User: What surface does this nanobody cover on its target, a bacterial translation elongation factor-like protein?

Target sequence: MKEQKPIGEVTHFYGHLGVAIVKFNKVVTVGTTLRFKGATTDFEETVGSMQYDHKSVEGAKKGQEVGLKVKQKAREGDLVFQV

Starting nanobody: EVQLQASGGGLVQAGGSLRLSCAASGSFSGKIVMAWYRQSPGKERELVAKSIPDYAIYADSVKGRFTISNDAAKNTVDLQMNSLKPEDTAVYYCNAELVSYYGGGEIVRDVWGQGTQVTVSS

Co-folded model of the target and the binder:
């Protein structure tokens, strides 16, 4: 059992849309399984779709904020890890 | 309070293009999610496109043909409609969802603009 470094952070969450905006610190692609974790948050989500600048993309580049559809509630400040 | 003013509708031949524009006025301290809906006679109002700064949602029937865009400096949302088809004929409505956070939850309230007619002839 080991600690992982976060690969991103939730910067905005739109609960009624089911969209989290995440700033990633490494390349992340559609199909990656992510863990969202914060004070009230702990769930896994496999990336089904990802958008940057209103366009679908296959992956996030380092430092990009991207939109992800998620099925569970996240909050601003939640950390994101690769599973 | 936020008020919406829609413009840009009209008559166009199939295959043509139109650009709708919606301007928001007033003030709101929370987040605003701008959208376009449409309604054909005898049908329910349906989502066409919804926009936040980094993410857009489109109805399947318009993907690849319509583009939603925001100008935060002008508080406008535009819908560029290309490759128009007769089935796109409808009254188009601008919508703003006013999102605020209270007690750890979201409170969402809708504001609607007046409709603008789009007619696509064959």
């Amino acid at each position: 059992m080991k600690e992982q470094k976060p690969i991103g952070e939730v910067t905005h969450f739109y609960g009624h849309l089911g969209v989290a905006i995440v700033k990633f610190n490494k390349v992340v692609t559609v199909g990656t399984t992510l863990r969202f974790k914060g004070a009230t948050t702990d769930f896994e989500e496999t990336v089904g779709s990802m958008q940057y600048d209103h366009k679908s993309v296959e992956g996030a580049k380092k430092g990009q904020e991207v939109g992800l559809k998620v099925k569970q509630k996240a909050r601003e400040g939640d950390l994101v890890f690769q599973v | 309070e936020v008020q919406l003013q829609a413009s840009g509708g009209g008559l166009v031949q199939a295959g043509g293009s139109l650009r709708l524009s919606c301007a928001a006025s007033g003030s709101f301290s929370g987040k605003i999610v701008m959208a376009w809906y449409r309604q054909s006679p005898g049908k329910e109002r349906e989502l066409v496109a919804k926009s936040i700064p980094d993410y857009a949602i489109y109805a399947d029937s318009v993907k690849g043909r319509f583009t939603i865009s925001n100008d935060a400096a002008k508080n406008t949302v535009d819908l560029q409609m290309n490759s128009l088809k007769p089935e796109d004929t409808a009254v188009y409505y601008c919508n703003a969802e006013l999102v605020s956070y209270y007690g750890g939850g979201e409170i969402v309230r809708d504001v609607w603009g007046q409709g603008t007619q789009v007619t696509v002839s064959s």

Advisor: It covers several strands and their adjoining loops. With each chain numbered sequentially, rather than by an antibody scheme, CDR1 lies against target Y14 and L17 and forms a salt bridge with E76. CDR2 stretches from target Y14, L17 and V19 across to Q51, H54, E65 and G67, while CDR3 meets target F13, G15, H16 and K73. All structures and binding outcomes here are computed, and none has been checked by experiment.

User: What does V108→F do in CDR3?

Advisor: This variant is far less likely to bind, by the model. Binder V108 rests against target H16, and with phenylalanine there is no reliable placement of the nanobody. The ring may be too large for that space. The starting design remains the parent sequence, on which the next variant is built.

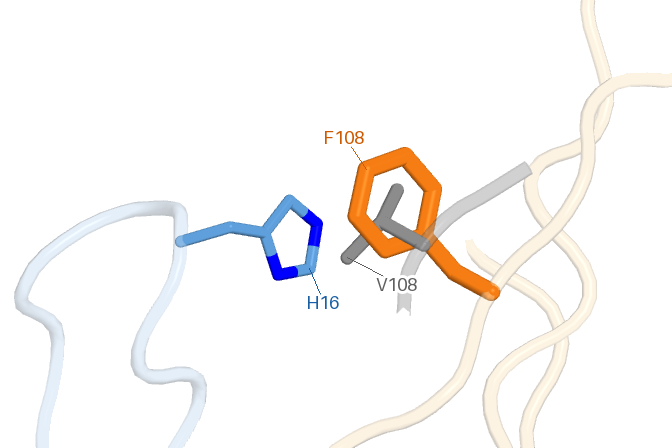
V108→F is shown with the old side chain in gray, the new one in orange and target H16 in blue. In every panel, a dashed line is a polar contact in that particular model; only those that persist from model to model count as bonds in the text.

User: What about V99→H, in the same loop?

Advisor: Computed binding goes down. Binder V99 only grazes target H16, yet the histidine variant has no trustworthy pose. Valine may help shape CDR3, though its faint target contact does not explain the loss.

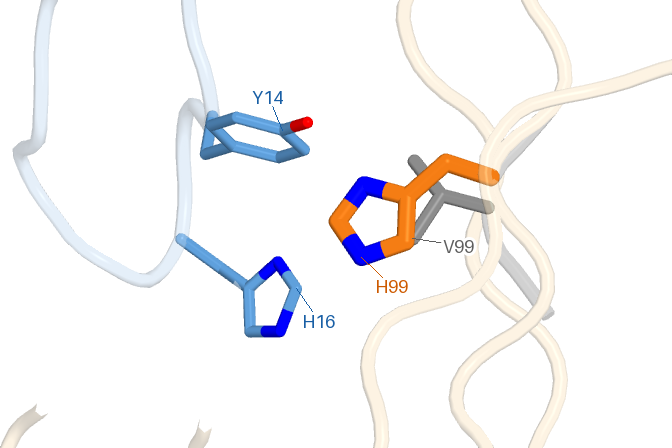
V99→H is shown near target Y14 and H16.

User: How does D54→Q fare in CDR2?

Advisor: Predicted affinity rises sharply. The binder's aspartate sits close to target E65, pairing two negative charges. Glutamine instead lies against target Y52, E65 and V66, hydrogen-bonds to the backbone of target D53, and shares a backbone-to-backbone bond with target H54. Relief of repulsion plus a closer fit probably explains the gain, even though binder P53 and E106 lose hydrogen bonds. This variant becomes the parent sequence.

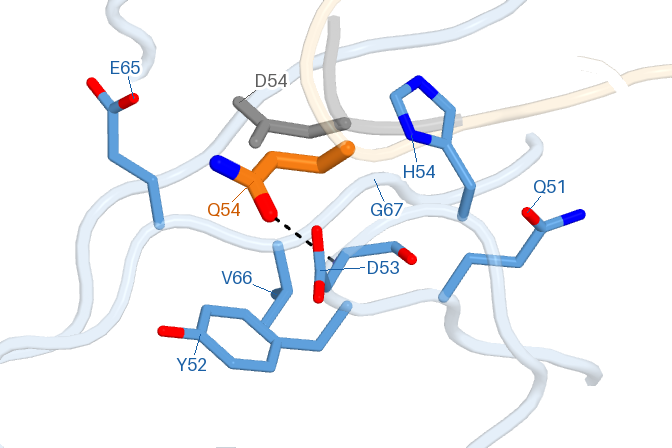
D54→Q is shown among target Y52, D53, H54, E65 and V66.

User: And A56→G?

Advisor: Computed binding is about the same. Binder A56 touches target H54 and bonds through its backbone to target Q51. Glycine keeps the bond, which needs no side chain, but gives up the H54 contact, while some CDR3 contacts shift. The methyl group seems dispensable, but the parent sequence keeps alanine.

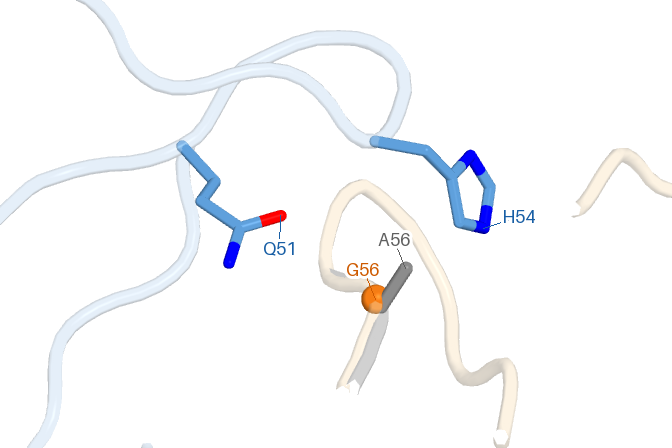
A56→G is shown beside target Q51 and H54.

User: What happens with I52→L?

Advisor: The variant is predicted to bind better. Both binder residues nestle against target Y14, L17 and V19 and make a backbone hydrogen bond to target H54. Elsewhere, binder K31 loses contact with target H12. The contacts alone do not explain the gain, but leucine branches farther from the backbone and may fit this hydrophobic patch more comfortably. The parent sequence now carries D54→Q + I52→L.

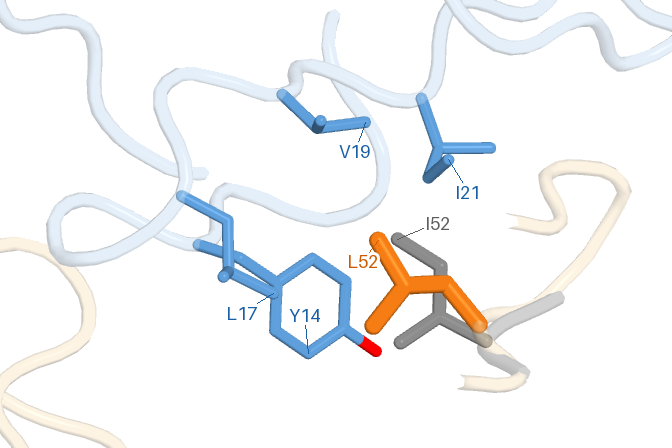
I52→L is shown with target Y14, L17, V19 and I21.

User: What does its neighbour S51→Y do?

Advisor: Predicted affinity holds roughly steady. Binder S51 hydrogen-bonds to target H54, and tyrosine does so too while also leaning against that residue. There is apparently room for a ring, with no clear benefit from it, so serine stays.

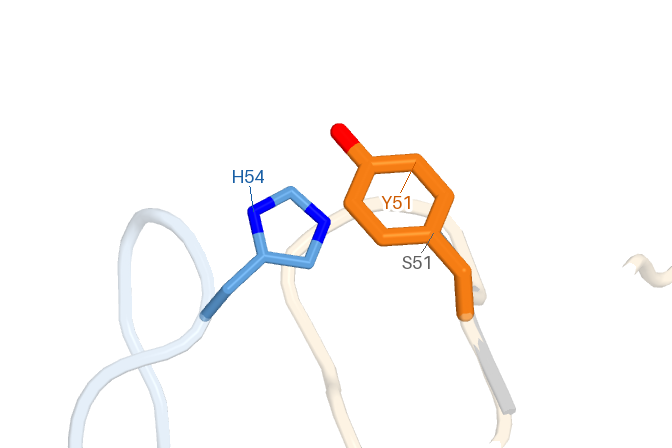
S51→Y is shown next to target H54.

User: How about V33→L in CDR1?

Advisor: By the model, it is less likely to bind. Either residue touches target Y14, but with leucine, binder K31 loses its own Y14 contact. Binder Y55 also parts from target K69, and binder G104 loses a backbone bond to target G15. The longer side chain may crowd its neighbours around Y14, and valine is retained.

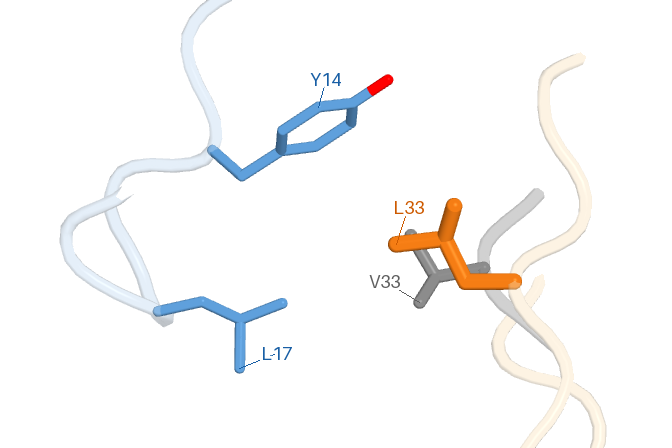
V33→L is shown near target Y14 and L17.

User: What comes of P53→D in CDR2?

Advisor: Computed binding goes down steeply. Binder P53 rests on target Y14. Aspartate keeps that contact, touches target I21 and adds hydrogen bonds to target Y14 and H54. However, binder K31 loses its Y14 contact and its salt bridge to target E76, and binder K50 leaves target L17. A charge may be costly on this largely hydrophobic patch, and the loop may miss proline's rigidity.

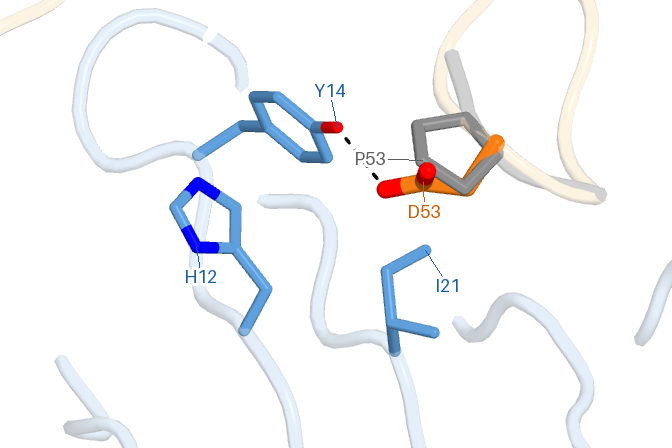
P53→D is shown with target H12, Y14 and I21.

User: And Y55→K?

Advisor: This one is predicted to bind far worse. Binder Y55 spreads over target V19, Q51, G67 and K69, whereas the lysine variant has no dependable pose. Glycine leaves an open spot on a strand, which a flat ring plausibly covers better than a flexible, charged chain.

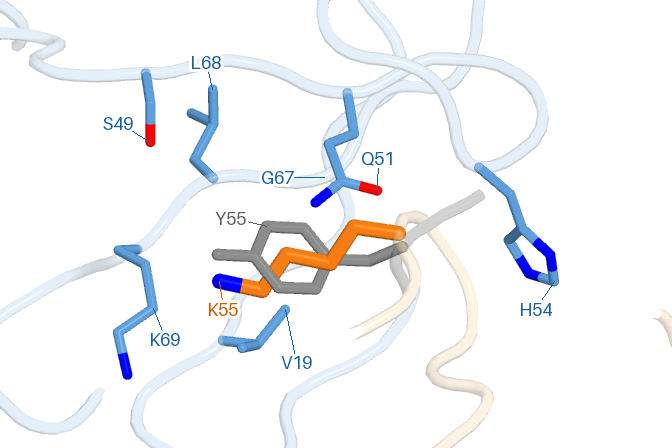
Y55→K is shown with the variant laid onto the parent's pose, near target V19, Q51, G67 and K69.

User: What does G103→E do in CDR3?

Advisor: It leaves computed binding essentially unchanged. Binder G103 only brushes target K73 and R75. Glutamate could in principle pair with those positive charges, but it makes no lasting target contact. Other contacts come and go, and the replacement is not carried forward.

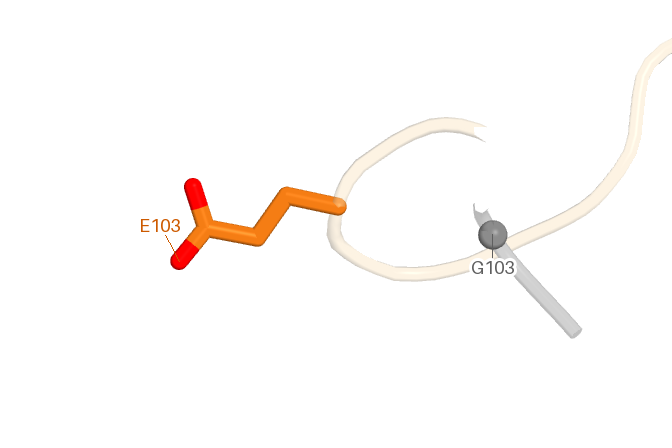
G103→E is shown with the old binder laid onto the new pose and no target residue close enough to draw.

User: How does P53→G fare?

Advisor: Predicted affinity falls a long way. Glycine lacks proline's contact with target Y14. Its backbone bonds to target H54, but binder L52 loses its own bond to that residue. Since glycine is uncharged, this suggests that losing the proline ring, with its packing and backbone restraint, is harmful in itself.

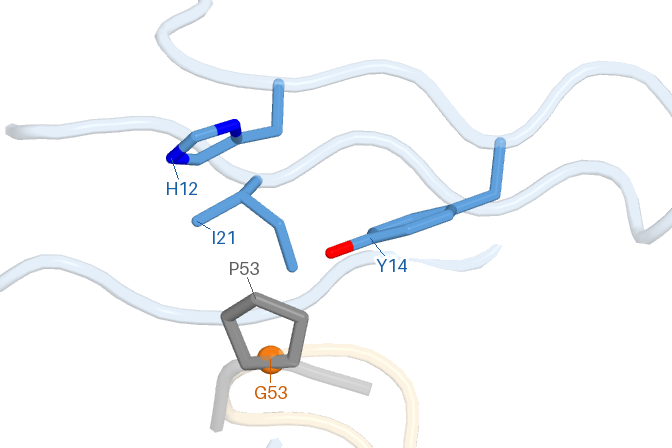
P53→G is shown near target H12, Y14 and I21.

User: What about Y55→Q?

Advisor: The model makes this variant much less likely to bind. Tyrosine's contacts with target V19, Q51, G67 and K69 give way to a complex too uncertain to interpret. Glutamine is neutral, so lysine's charge is unlikely to be the whole problem at this position. Both lack the aromatic ring.

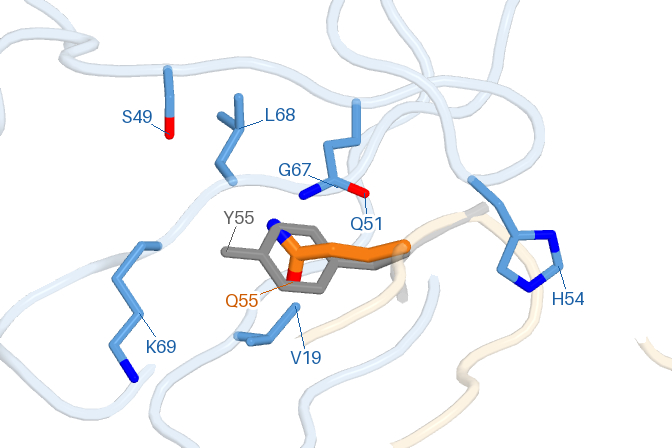
Y55→Q is shown with target V19, Q51, G67 and K69.

User: And P53→L?

Advisor: It is predicted to bind much worse. Where proline touches target Y14, leucine also reaches target H12 and I21. Its backbone bonds to target H54, while binder L52 loses that bond. Wider hydrophobic contact apparently cannot make up for the loop shape that proline may set.

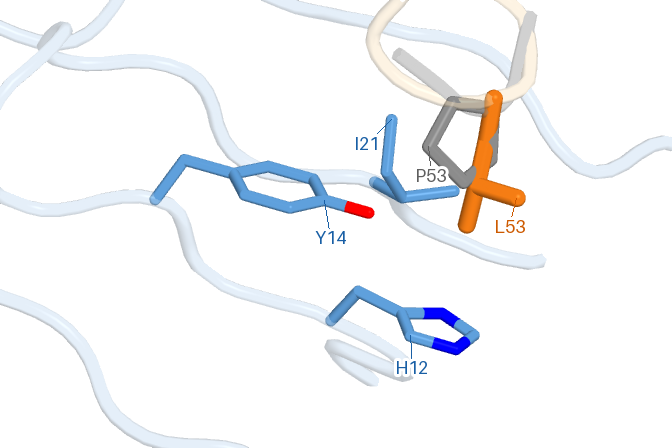
P53→L is shown beside target H12, Y14 and I21.

User: What happens with G105→R in CDR3?

Advisor: Computed binding goes up. Binder G105 makes a backbone hydrogen bond to target H16, whereas arginine merely skims target K73, so its own contacts do not explain the gain. Around it, binder Y101 and E106 gain hydrogen bonds to the backbones of target F13 and G15, respectively, and binder G104 switches its backbone bond from target G15 to K73. Binder Y55 and I57 lose contact with target K69 and L17. Replacing a flexible glycine may settle CDR3 into a more favorable shape. The replacement joins the parent sequence.

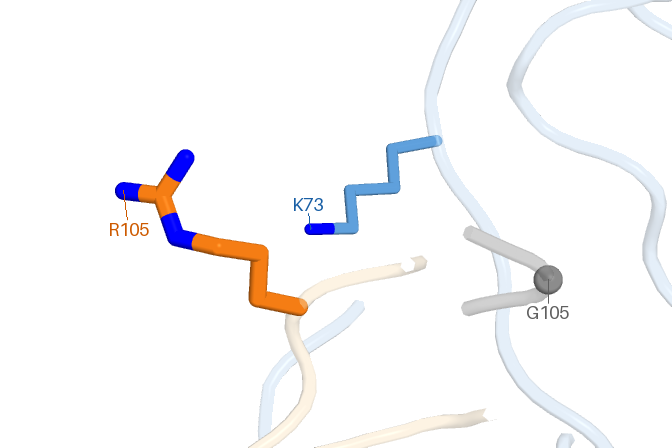
G105→R is shown near target K73, with the old binder laid onto the new pose.

User: How about L52→V?

Advisor: Predicted affinity falls. Binder L52 spans target Y14, L17 and V19, while valine keeps only the Y14 contact and the backbone bond to target H54. Valine seems too short to cover a patch that both leucine and isoleucine reach, so leucine stays.

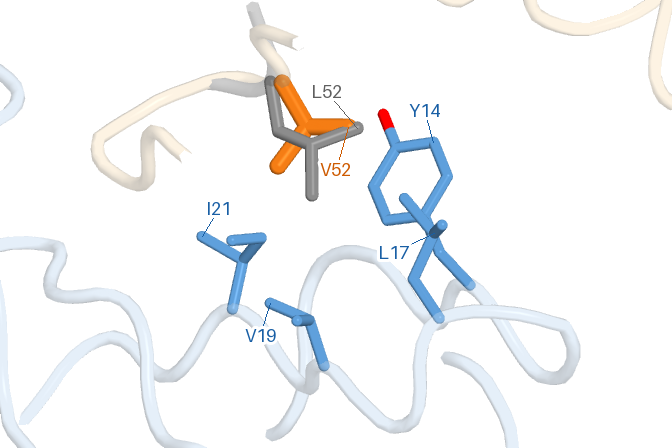
L52→V is shown with target Y14, L17, V19 and I21.

User: What does Q54→R do?

Advisor: Computed binding goes down by a wide margin. Arginine keeps glutamine's contacts with target Y52, E65 and V66 and the backbone bond with target H54. It trades the hydrogen bond to target D53's backbone for salt bridges with target D53 and E65. These look favorable and do not explain the loss. Both charged residues tried here trail glutamine, perhaps because partly burying a charge costs too much.

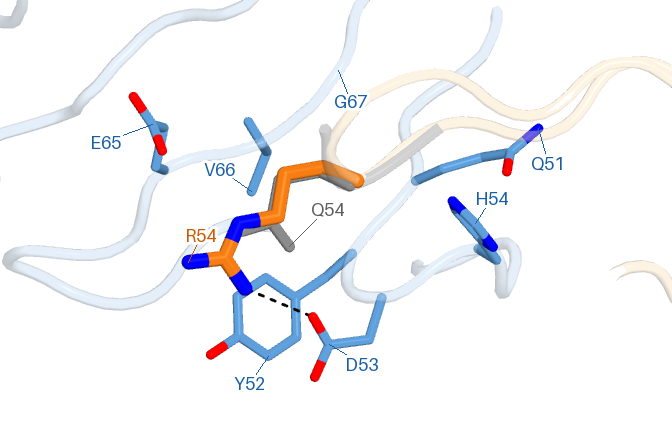
Q54→R is shown among target Y52, D53, H54, E65 and V66.

User: And Y55→N?

Advisor: The variant is far less likely to bind, according to the model. The parent's tyrosine covers target V19, Q51 and G67, and with asparagine no convincing pose emerges. As with lysine and glutamine, the likely cause is the loss of a broad ring against the strands.

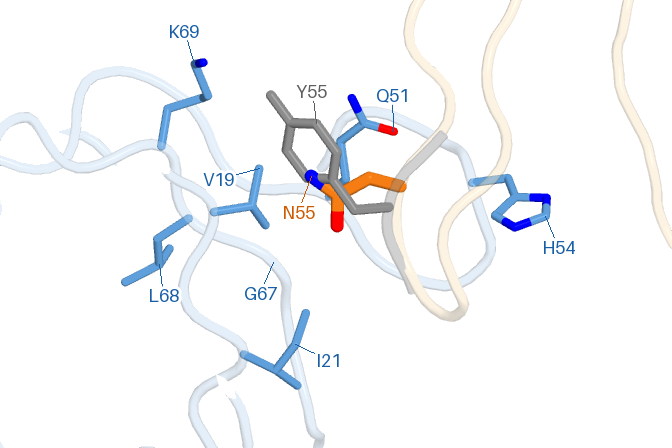
Y55→N is shown near target V19, Q51, G67 and K69.

User: How does P53→I fare?

Advisor: It is predicted to bind worse. Isoleucine exchanges proline's packing against target Y14 for a backbone hydrogen bond to it, and lies against target H12 and I21. The loss is milder than with aspartate, glycine or leucine, possibly because branching near the backbone partly mimics proline's restraint, although the parent sequence also differs. Proline is kept.

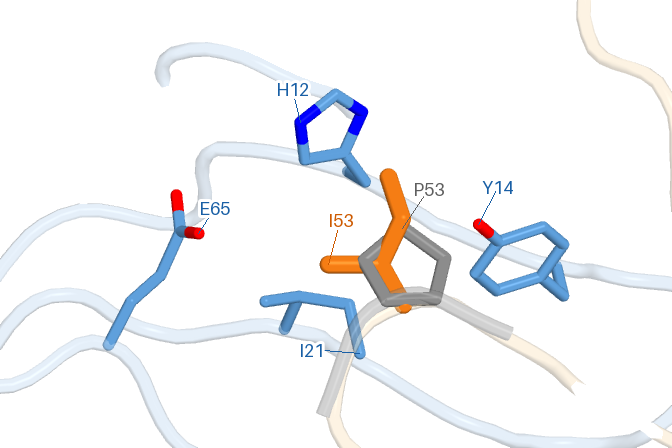
P53→I is shown with target H12, Y14, I21 and E65.

User: Which design comes out best, and what does this target want from a binder?

Advisor: The best carries I52→L + D54→Q + G105→R. It is predicted to bind far better than the starting nanobody, with a confidently modelled interface.

Final sequence: EVQLQASGGGLVQAGGSLRLSCAASGSFSGKIVMAWYRQSPGKERELVAKSLPQYAIYADSVKGRFTISNDAAKNTVDLQMNSLKPEDTAVYYCNAELVSYYGGREIVRDVWGQGTQVTVSS

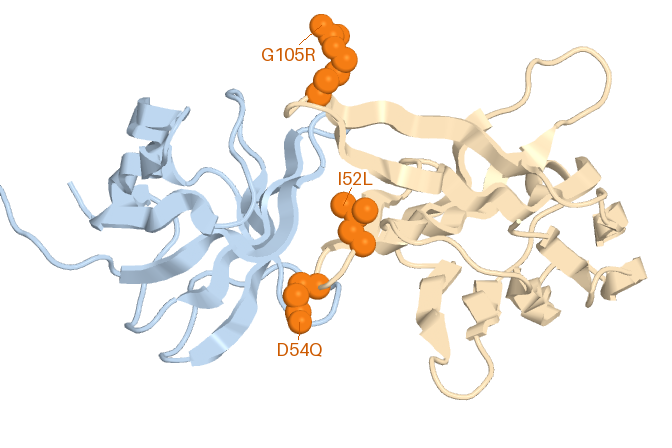
The whole final complex is shown with the target in pale blue, the binder in pale orange and the side chains from I52→L + D54→Q + G105→R as orange spheres.

The predictions favor a closely fitted CDR2. Binder position 52 does best with leucine spanning target Y14, L17 and V19, and position 53 with proline against target Y14. Position 54 favors neutral, polar glutamine beside target D53 and E65, and position 55 favors tyrosine over target V19, Q51 and G67, though other aromatic residues are untested.

Around that core, the predictions prefer valine at binder positions 33, 99 and 108 to the larger residues tried. They also favor arginine over glycine at 105, in a CDR3 that hydrogen-bonds to the backbone of target F13, G15 and H16. Binder positions 51, 56 and 103 tolerate the replacements tried, without gain.

By the model, the things to avoid are a charge at binder position 54, a shorter side chain at 52, added bulk at 33, 99 or 108, and loss of the ring at 53 or 55, even when a replacement appears to offer extra contacts.